The target is a META domain-containing protein from Gammaproteobacteria: MNKQIVGCIIVLLLSGCQSMSSGDNLRSFILGDWQVESVMGTPTVVSPANLSFLAGGKIAGNNSCNNFFGSYTVEGDKVKLMPAGSTRMMCPESLMRQAGLIDKAMPLVATAEMKTDNLEFLDSAGKSIFILNKL

The starting binder is a nanobody, numbered sequentially rather than by an antibody scheme: ELQLVESGGGLVQAGGSLTVSCAASGFTVSDYFMGWSRQAPGKERELVAYINPRGRTKYEDTVKGRFTISRDNAKNTLYLQMNSLKPEDTAMYYCARYALRPDETEYWGQGTQVTVSG

In silico complex, binder last:
Amino acid sequence: MNKQIVGCIIVLLLSGCQSMSSGDNLRSFILGDWQVESVMGTPTVVSPANLSFLAGGKIAGNNSCNNFFGSYTVEGDKVKLMPAGSTRMMCPESLMRQAGLIDKAMPLVATAEMKTDNLEFLDSAGKSIFILNKL
Amino acid sequence: ELQLVESGGGLVQAGGSLTVSCAASGFTVSDYFMGWSRQAPGKERELVAYINPRGRTKYEDTVKGRFTISRDNAKNTLYLQMNSLKPEDTAMYYCARYALRPDETEYWGQGTQVTVSG
């Protein structure tokens, strides 16, 4: 039995038979724009830093100084961020330093934890990599 | 079409207070990441405070506790209330709508001068 996969179908009008996991919830929860509150344990300085998760596995945002784009995947509670390109503007030293931290942090993300308007990304050892607040 | 117009700058004695305003047209301020930046002579422009669409605020460390950013959605206006002003707060203050997404454009006002004597 099961599920309803299909709802199956039976229910052509219905529902679906889908079995929802925490990763399916994360996949929909993560969509949208998130302000970076901290990176690798350090609260961010005042900056436009944000991560934007778009449909189709596309990520974009600002690392404090430069806009970036790339892709992401979600499977269960697992998250992978794959930045691909960015602008190359010059900014004040504190923003350039924070931009470097954010760039360094993105590939370290392994899992996520959801809270009401808060999303935490962790590395494979469970160490906090990003704290994000919904925009 | 899009405009940000700052006002309310002026000369004030150290320890005094001043509020600068930014009237926006062509967009709704509460939909965007809005902020105040300042630039003193010979220095780089620095972001002093922001307010995001959900109303969350953040302040640069040297103004925390003294400055308050806010907005009035009915007037589509952003404010910076500055208390306990110091000579080092002397700068041109700019209102900005920041670009958070690759398809957005950052917009700045012309600035309003704040001069703190004493």

Every structure here is predicted, and every binding outcome is inferred from those structures rather than measured.

What does R54L, in the binder's CDR2, do to the starting design?

Predicted binding is reduced, so the starting design remains the incumbent. A charged side chain becomes hydrophobic, but neither version is placed reliably on the target, so contacts cannot explain the difference.

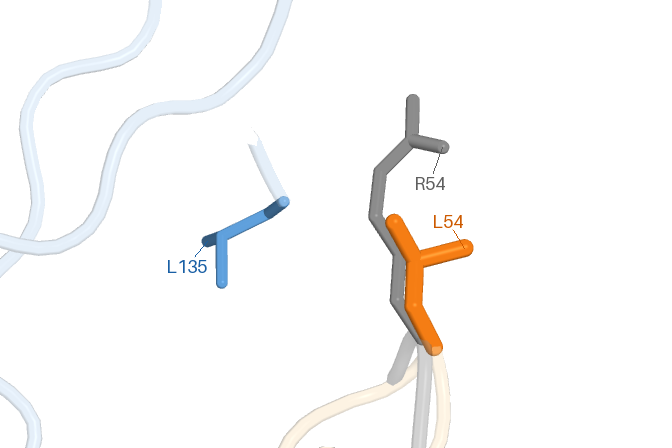
R54L is shown near target Leu135, with the old binder laid onto the new pose, the old side chain gray, the new one orange and the target blue. These views use one predicted model apiece and draw its polar contacts as dashes; only those that persist from model to model count as bonds in the text.

How does Y32S, in CDR1, fare?

This candidate comes out ahead in the prediction and becomes the incumbent. The binder now adopts a credible pose, although its Ser32 makes no consistent contact with the target. Removing the aromatic ring may help indirectly, perhaps by letting nearby loops settle.

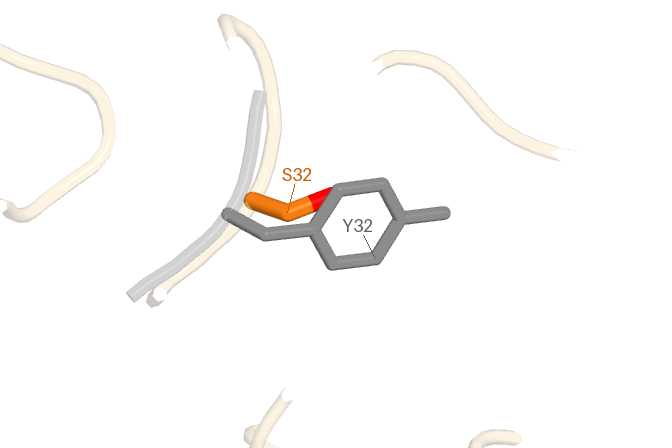
Y32S is shown with no target residue close enough to draw.

What follows from T105P, in CDR3?

Predicted binding is greatly reduced, and Thr105 stays. That binder residue has no stable partner on the target, yet with proline the pose becomes uncertain. Proline restricts the backbone and lacks an amide hydrogen, so it may distort the loop.

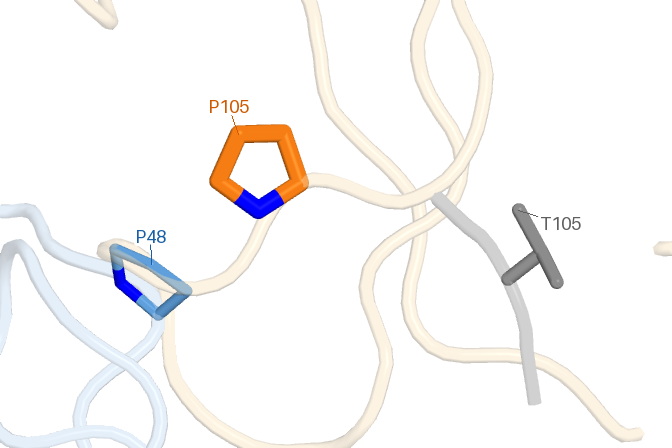
T105P is shown near target Pro48, with the candidate laid onto the earlier pose.

How do Y50Q in CDR2 and Y98M in CDR3 perform together?

Predicted binding is improved, and both mutations enter the incumbent. Binder Tyr50 hydrogen-bonds to target Gln35 and rests against it and Val46, whereas Gln50 keeps the Val46 contact and bonds to the backbone of target Ser47. Binder residue 98 touches target Pro48 either way.

Elsewhere, binder Lys58 gains a salt bridge to target Glu37 and trades one hydrogen bond to target Thr44 for packing, while binder Pro102 reaches target Asn67. Binder Phe33 and Arg54 lose contact with target Pro48 and Leu135, respectively. This comparison alone cannot credit either mutation.

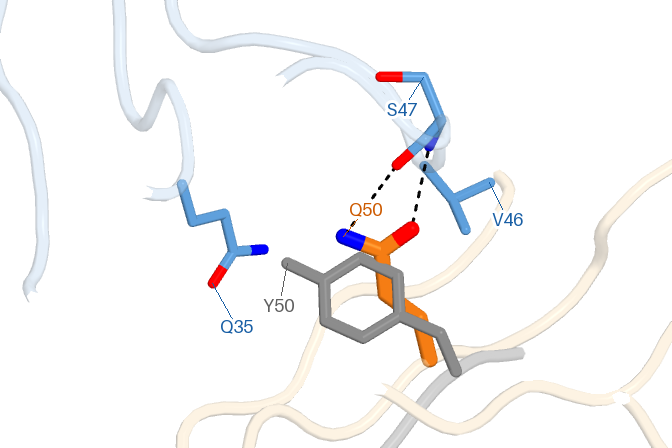
Y50Q is shown with target Gln35, Val46 and Ser47.

What is the effect of K58S, in CDR2?

The candidate falls far behind in the prediction and is dropped. Binder Lys58 pairs with target Glu37, hydrogen-bonds to the backbone of target Thr44, and lies against Thr44 and Val46. With serine, no reliable pose emerges, plausibly because it has neither the reach nor the charge.

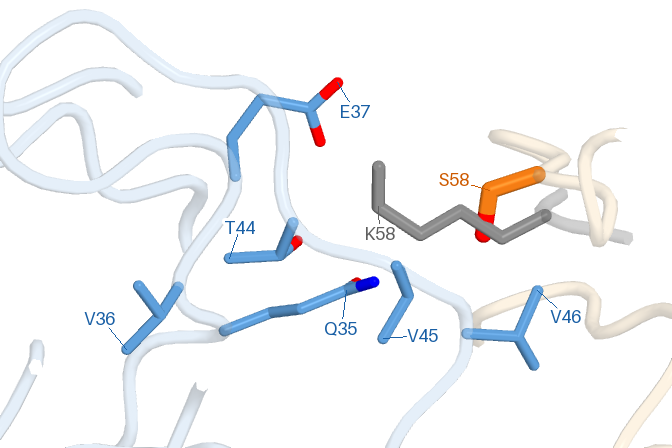
K58S is shown with target residues including Glu37, Thr44 and Val46.

Does Q50A change the picture?

Predicted binding is essentially unchanged, and the incumbent keeps Gln50. Alanine only grazes target Val46 and loses the bond to the Ser47 backbone. Meanwhile, binder Arg54 and Lys58 pick up target Leu135 and Val45, respectively, and binder Glu60 bonds to the backbone of target Val46. These gains may compensate, or the glutamine's bond may simply matter little.

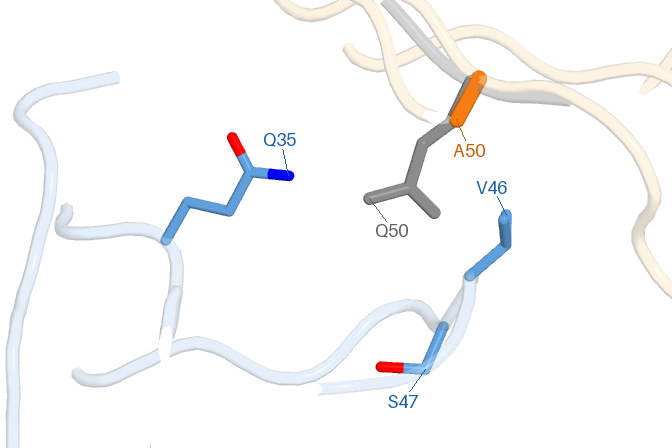
Q50A is shown with target Gln35, Val46 and Ser47.

What happens with R101M, in CDR3?

Predicted binding drops sharply, so the binder retains Arg101. The arginine forms a salt bridge with target Asp33 and touches Ser52, while methionine only rests against target Leu54. Binder Lys58 also loses target Val46, and binder Leu100 loses its backbone hydrogen bond to target Asn50. The charge pair probably helps hold the loop in position.

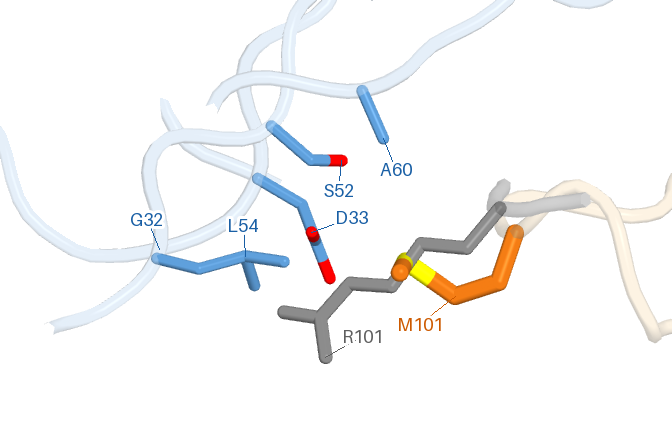
R101M is shown with target residues including Asp33, Ser52 and Leu54.

How does a candidate with R54Y and R56Y, both in CDR2, compare?

It comes out far behind in the prediction, and neither mutation is kept. Binder Arg54 forms a salt bridge with target Asp117 and bonds to the backbone of target Lys134, while binder Arg56 lies against target Asn133. With two tyrosines, the placement becomes unreliable. Lost positive charge is a plausible cause, but the two effects cannot be separated.

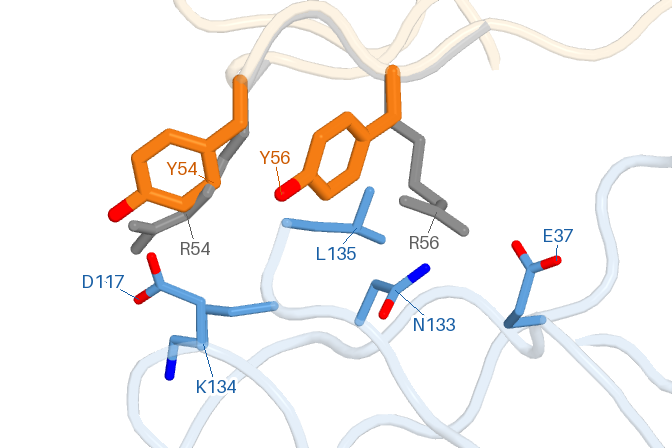
R54Y and R56Y are laid onto the earlier pose, near target Asp117, Asn133 and Lys134.

What about R54Q combined with K58S?

Predicted binding is greatly reduced, and the incumbent stands. Neutral residues replace the binder's partners for target Asp117 and Glu37, and no convincing pose remains. K58S alone already causes a large setback, so this says little about R54Q.

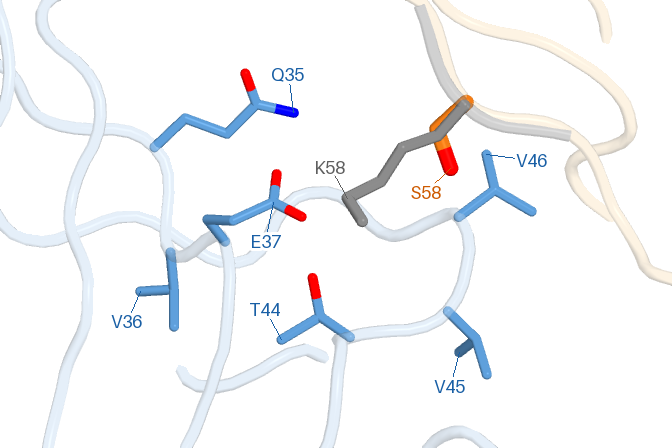
K58S is laid onto the earlier pose, near target Glu37, Thr44 and Val46.

Where does M98Y, which restores the original CDR3 residue, leave the design?

It comes out ahead in the prediction and becomes the incumbent. Both side chains contact target Pro48, but an aromatic face may suit the proline ring better. Binder Lys58 adds target Val45, and the backbone of binder Leu100 gains a hydrogen bond to target Ser52, while binder Pro102 leaves target Asn67.

Only Y50Q now separates this design from the Y32S candidate, which points to it as the helpful half of the earlier pair. Since alanine does about as well as glutamine there, the benefit may lie in shedding tyrosine's bulk.

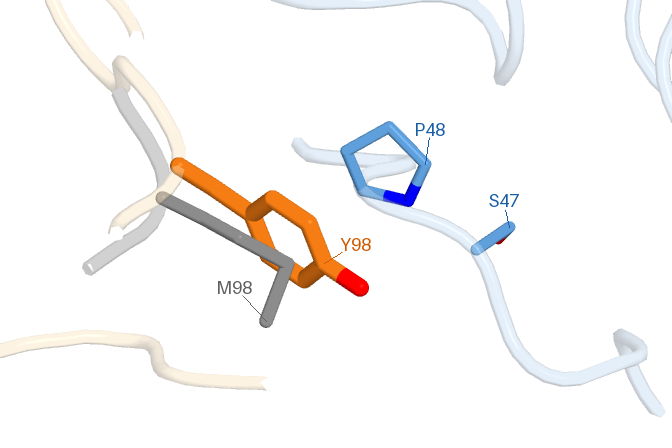
M98Y is shown with target Ser47 and Pro48.

What does E106D, in CDR3, bring?

Predicted binding is reduced, so the binder keeps Glu106. The mutation preserves the charge and shortens the side chain by one carbon. Neither residue touches the target consistently, leaving the result unexplained by contacts.

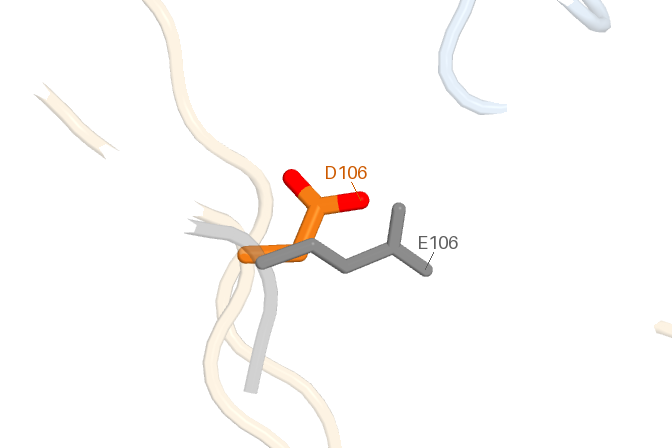
E106D is shown with no target residue near enough to draw.

How do F33S in CDR1 and K58V in CDR2 fare as a pair?

They put the candidate far behind in the prediction and are discarded. Binder Phe33 nestles against target Gln35, Pro48 and Leu135, while binder Lys58 engages target Glu37 and the loop from Thr44 to Val46. The candidate cannot be placed with confidence, and either the missing ring or the missing charge could contribute.

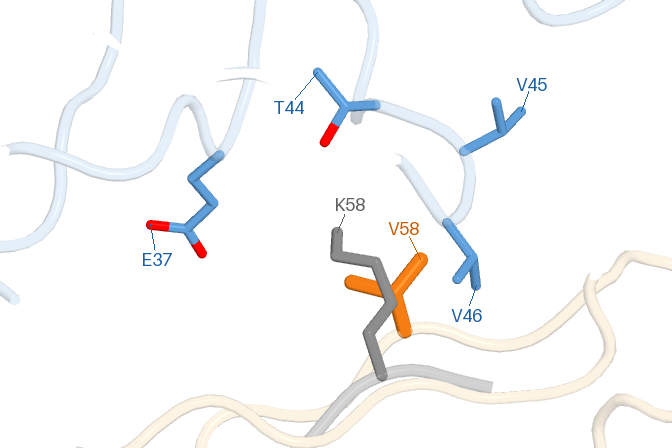
K58V is shown with target Glu37, Thr44, Val45 and Val46.

What results from R54P together with R56I?

A large reduction in predicted binding leaves both arginines in the incumbent. Binder Pro54 merely brushes target Lys134, without arginine's bond to that backbone or its salt bridge to target Asp117. Binder Ile56 still meets target Asn133, but binder Lys58 slips off target Val45 and Val46. The contacts suggest position 54 as the greater loss, though neither mutation is tested alone.

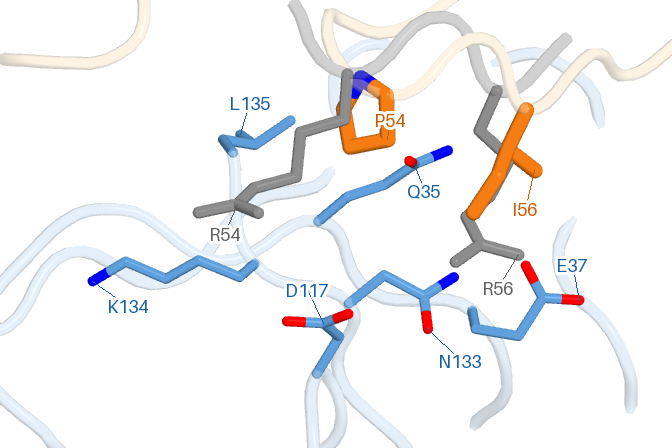
R54P and R56I are shown with target residues including Asp117, Asn133 and Lys134.

How does F33T compare with the incumbent?

It trails far behind in the prediction and is set aside. Threonine replaces the ring that contacts target Gln35, Pro48 and Leu135, and the pose becomes uncertain. A small polar side chain probably cannot span this partly hydrophobic patch.

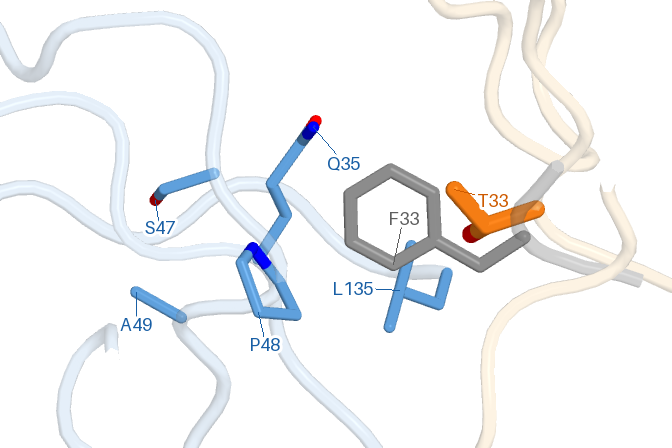
F33T is shown with target residues including Gln35, Pro48 and Leu135.

What happens when R56L accompanies K58Y?

Predicted binding is much reduced, and neither mutation carries forward. In the incumbent, Arg56 touches target Asn133 and Lys58 pairs with target Glu37, but the candidate has no dependable pose. Tyrosine cannot form that salt bridge, which fits the other replacements at position 58, although R56L may share responsibility.

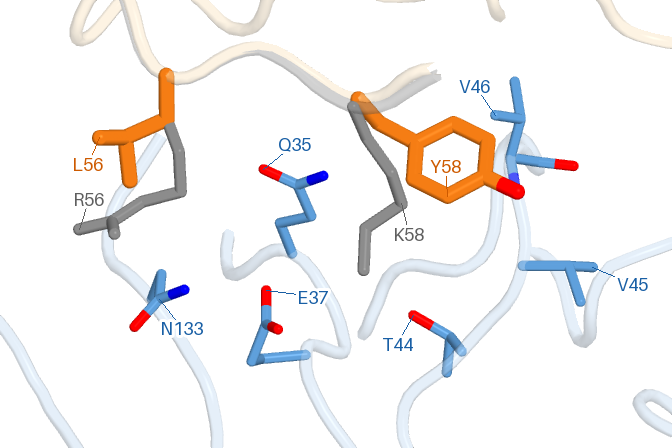
K58Y and R56L are laid onto the earlier pose, near target Glu37, Thr44, Val46 and Asn133.

What does F33S do on its own?

Predicted binding falls steeply, so Phe33 stays. Serine keeps none of the ring's regular contacts with target Gln35, Pro48 and Leu135, and binder Leu100 loses its backbone bond to target Ser52. This mutation is therefore costly even without K58V.

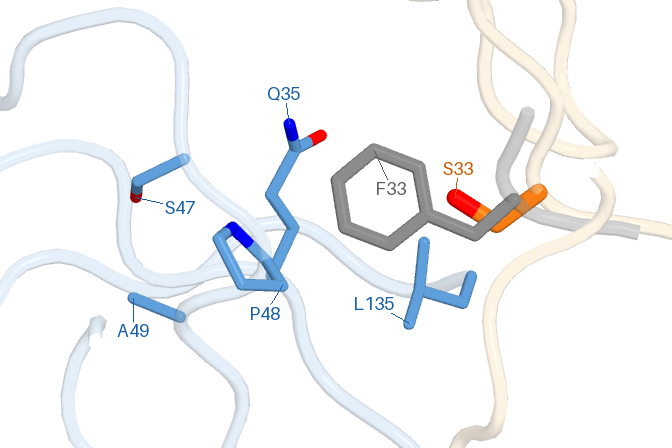
F33S is shown near target Gln35, Pro48 and Leu135.

Where do F33H and Q50F place a candidate?

It lands far behind in the prediction, and the incumbent holds. The mutations alter the binder's partners for the target's Pro48 patch and neighboring Val46 and Ser47, and no trustworthy pose results. Histidine may be too polar at position 33, or phenylalanine too bulky at 50, but the pair cannot distinguish these explanations.

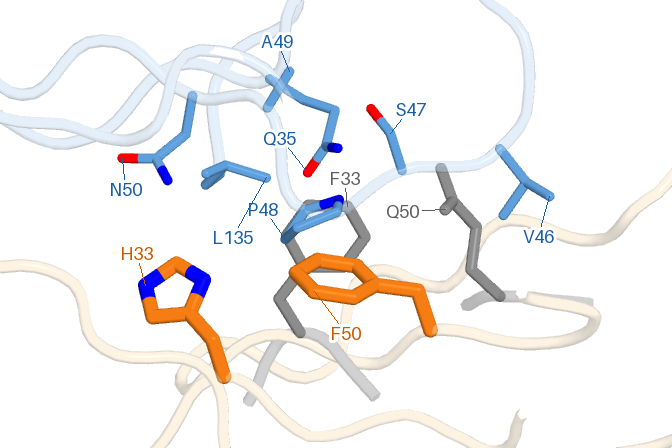
Q50F and F33H are shown with target residues including Gln35, Val46, Ser47, Pro48 and Leu135.

How does the design respond to F33N?

Predicted binding is greatly reduced, and the mutation is not kept. Asparagine makes no lasting contact where phenylalanine meets three target residues, and binder Lys58 loses target Val45. As with serine and threonine, the likely shortfall is a broad nonpolar surface.

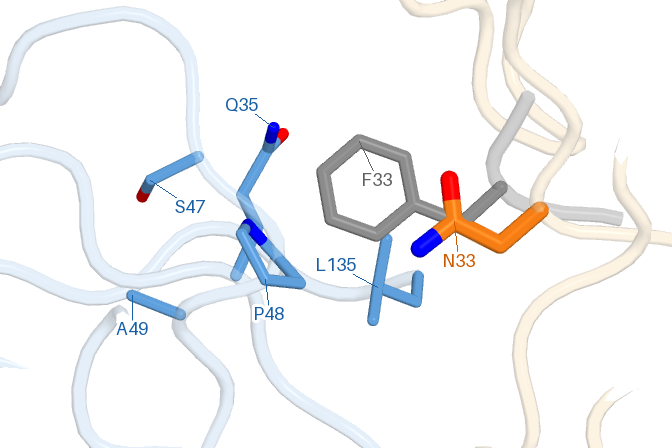
F33N is shown near target Gln35, Pro48 and Leu135.

The best design overall carries Y32S and Y50Q. It comes out far ahead of the start in the prediction, though confidence in its modelled interface is only moderate.

Its sequence is: ELQLVESGGGLVQAGGSLTVSCAASGFTVSDSFMGWSRQAPGKERELVAQINPRGRTKYEDTVKGRFTISRDNAKNTLYLQMNSLKPEDTAMYYCARYALRPDETEYWGQGTQVTVSG

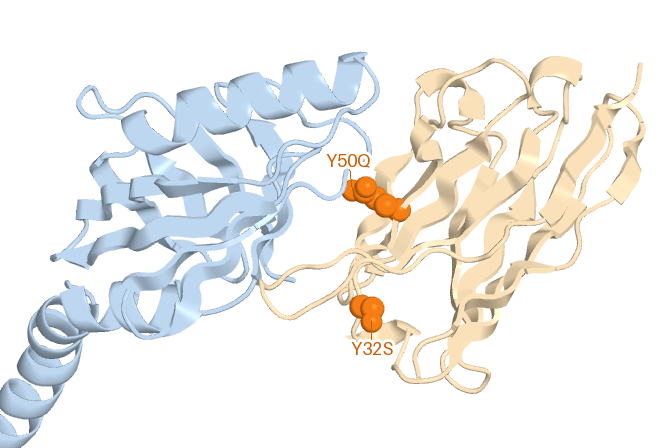
The final complex is shown with the target pale blue, the binder pale orange and the side chains changed by Y32S and Y50Q as orange spheres.

Against this target, the predictions favor a nonpolar center accompanied by long, positively charged side chains. Binder Phe33 supplies a hydrophobic ring for target Gln35, Pro48 and Leu135, and tyrosine is preferred to methionine at binder position 98, also against Pro48. Binder Lys58 and Arg101 pair with target Glu37 and Asp33, respectively. Binder Arg54 pairs with target Asp117, though its support comes mostly from combined mutations. Binder Leu100 adds packing and backbone bonds to target Asn50 and Ser52, but no candidate tests it.

The predictions also favor serine over tyrosine at binder position 32, and a modest side chain such as glutamine or alanine at 50. They disfavor small polar residues at 33, neutral replacements for the salt-bridging residues, and proline at 105 or aspartate at 106, even though those two positions make no consistent contact with the target.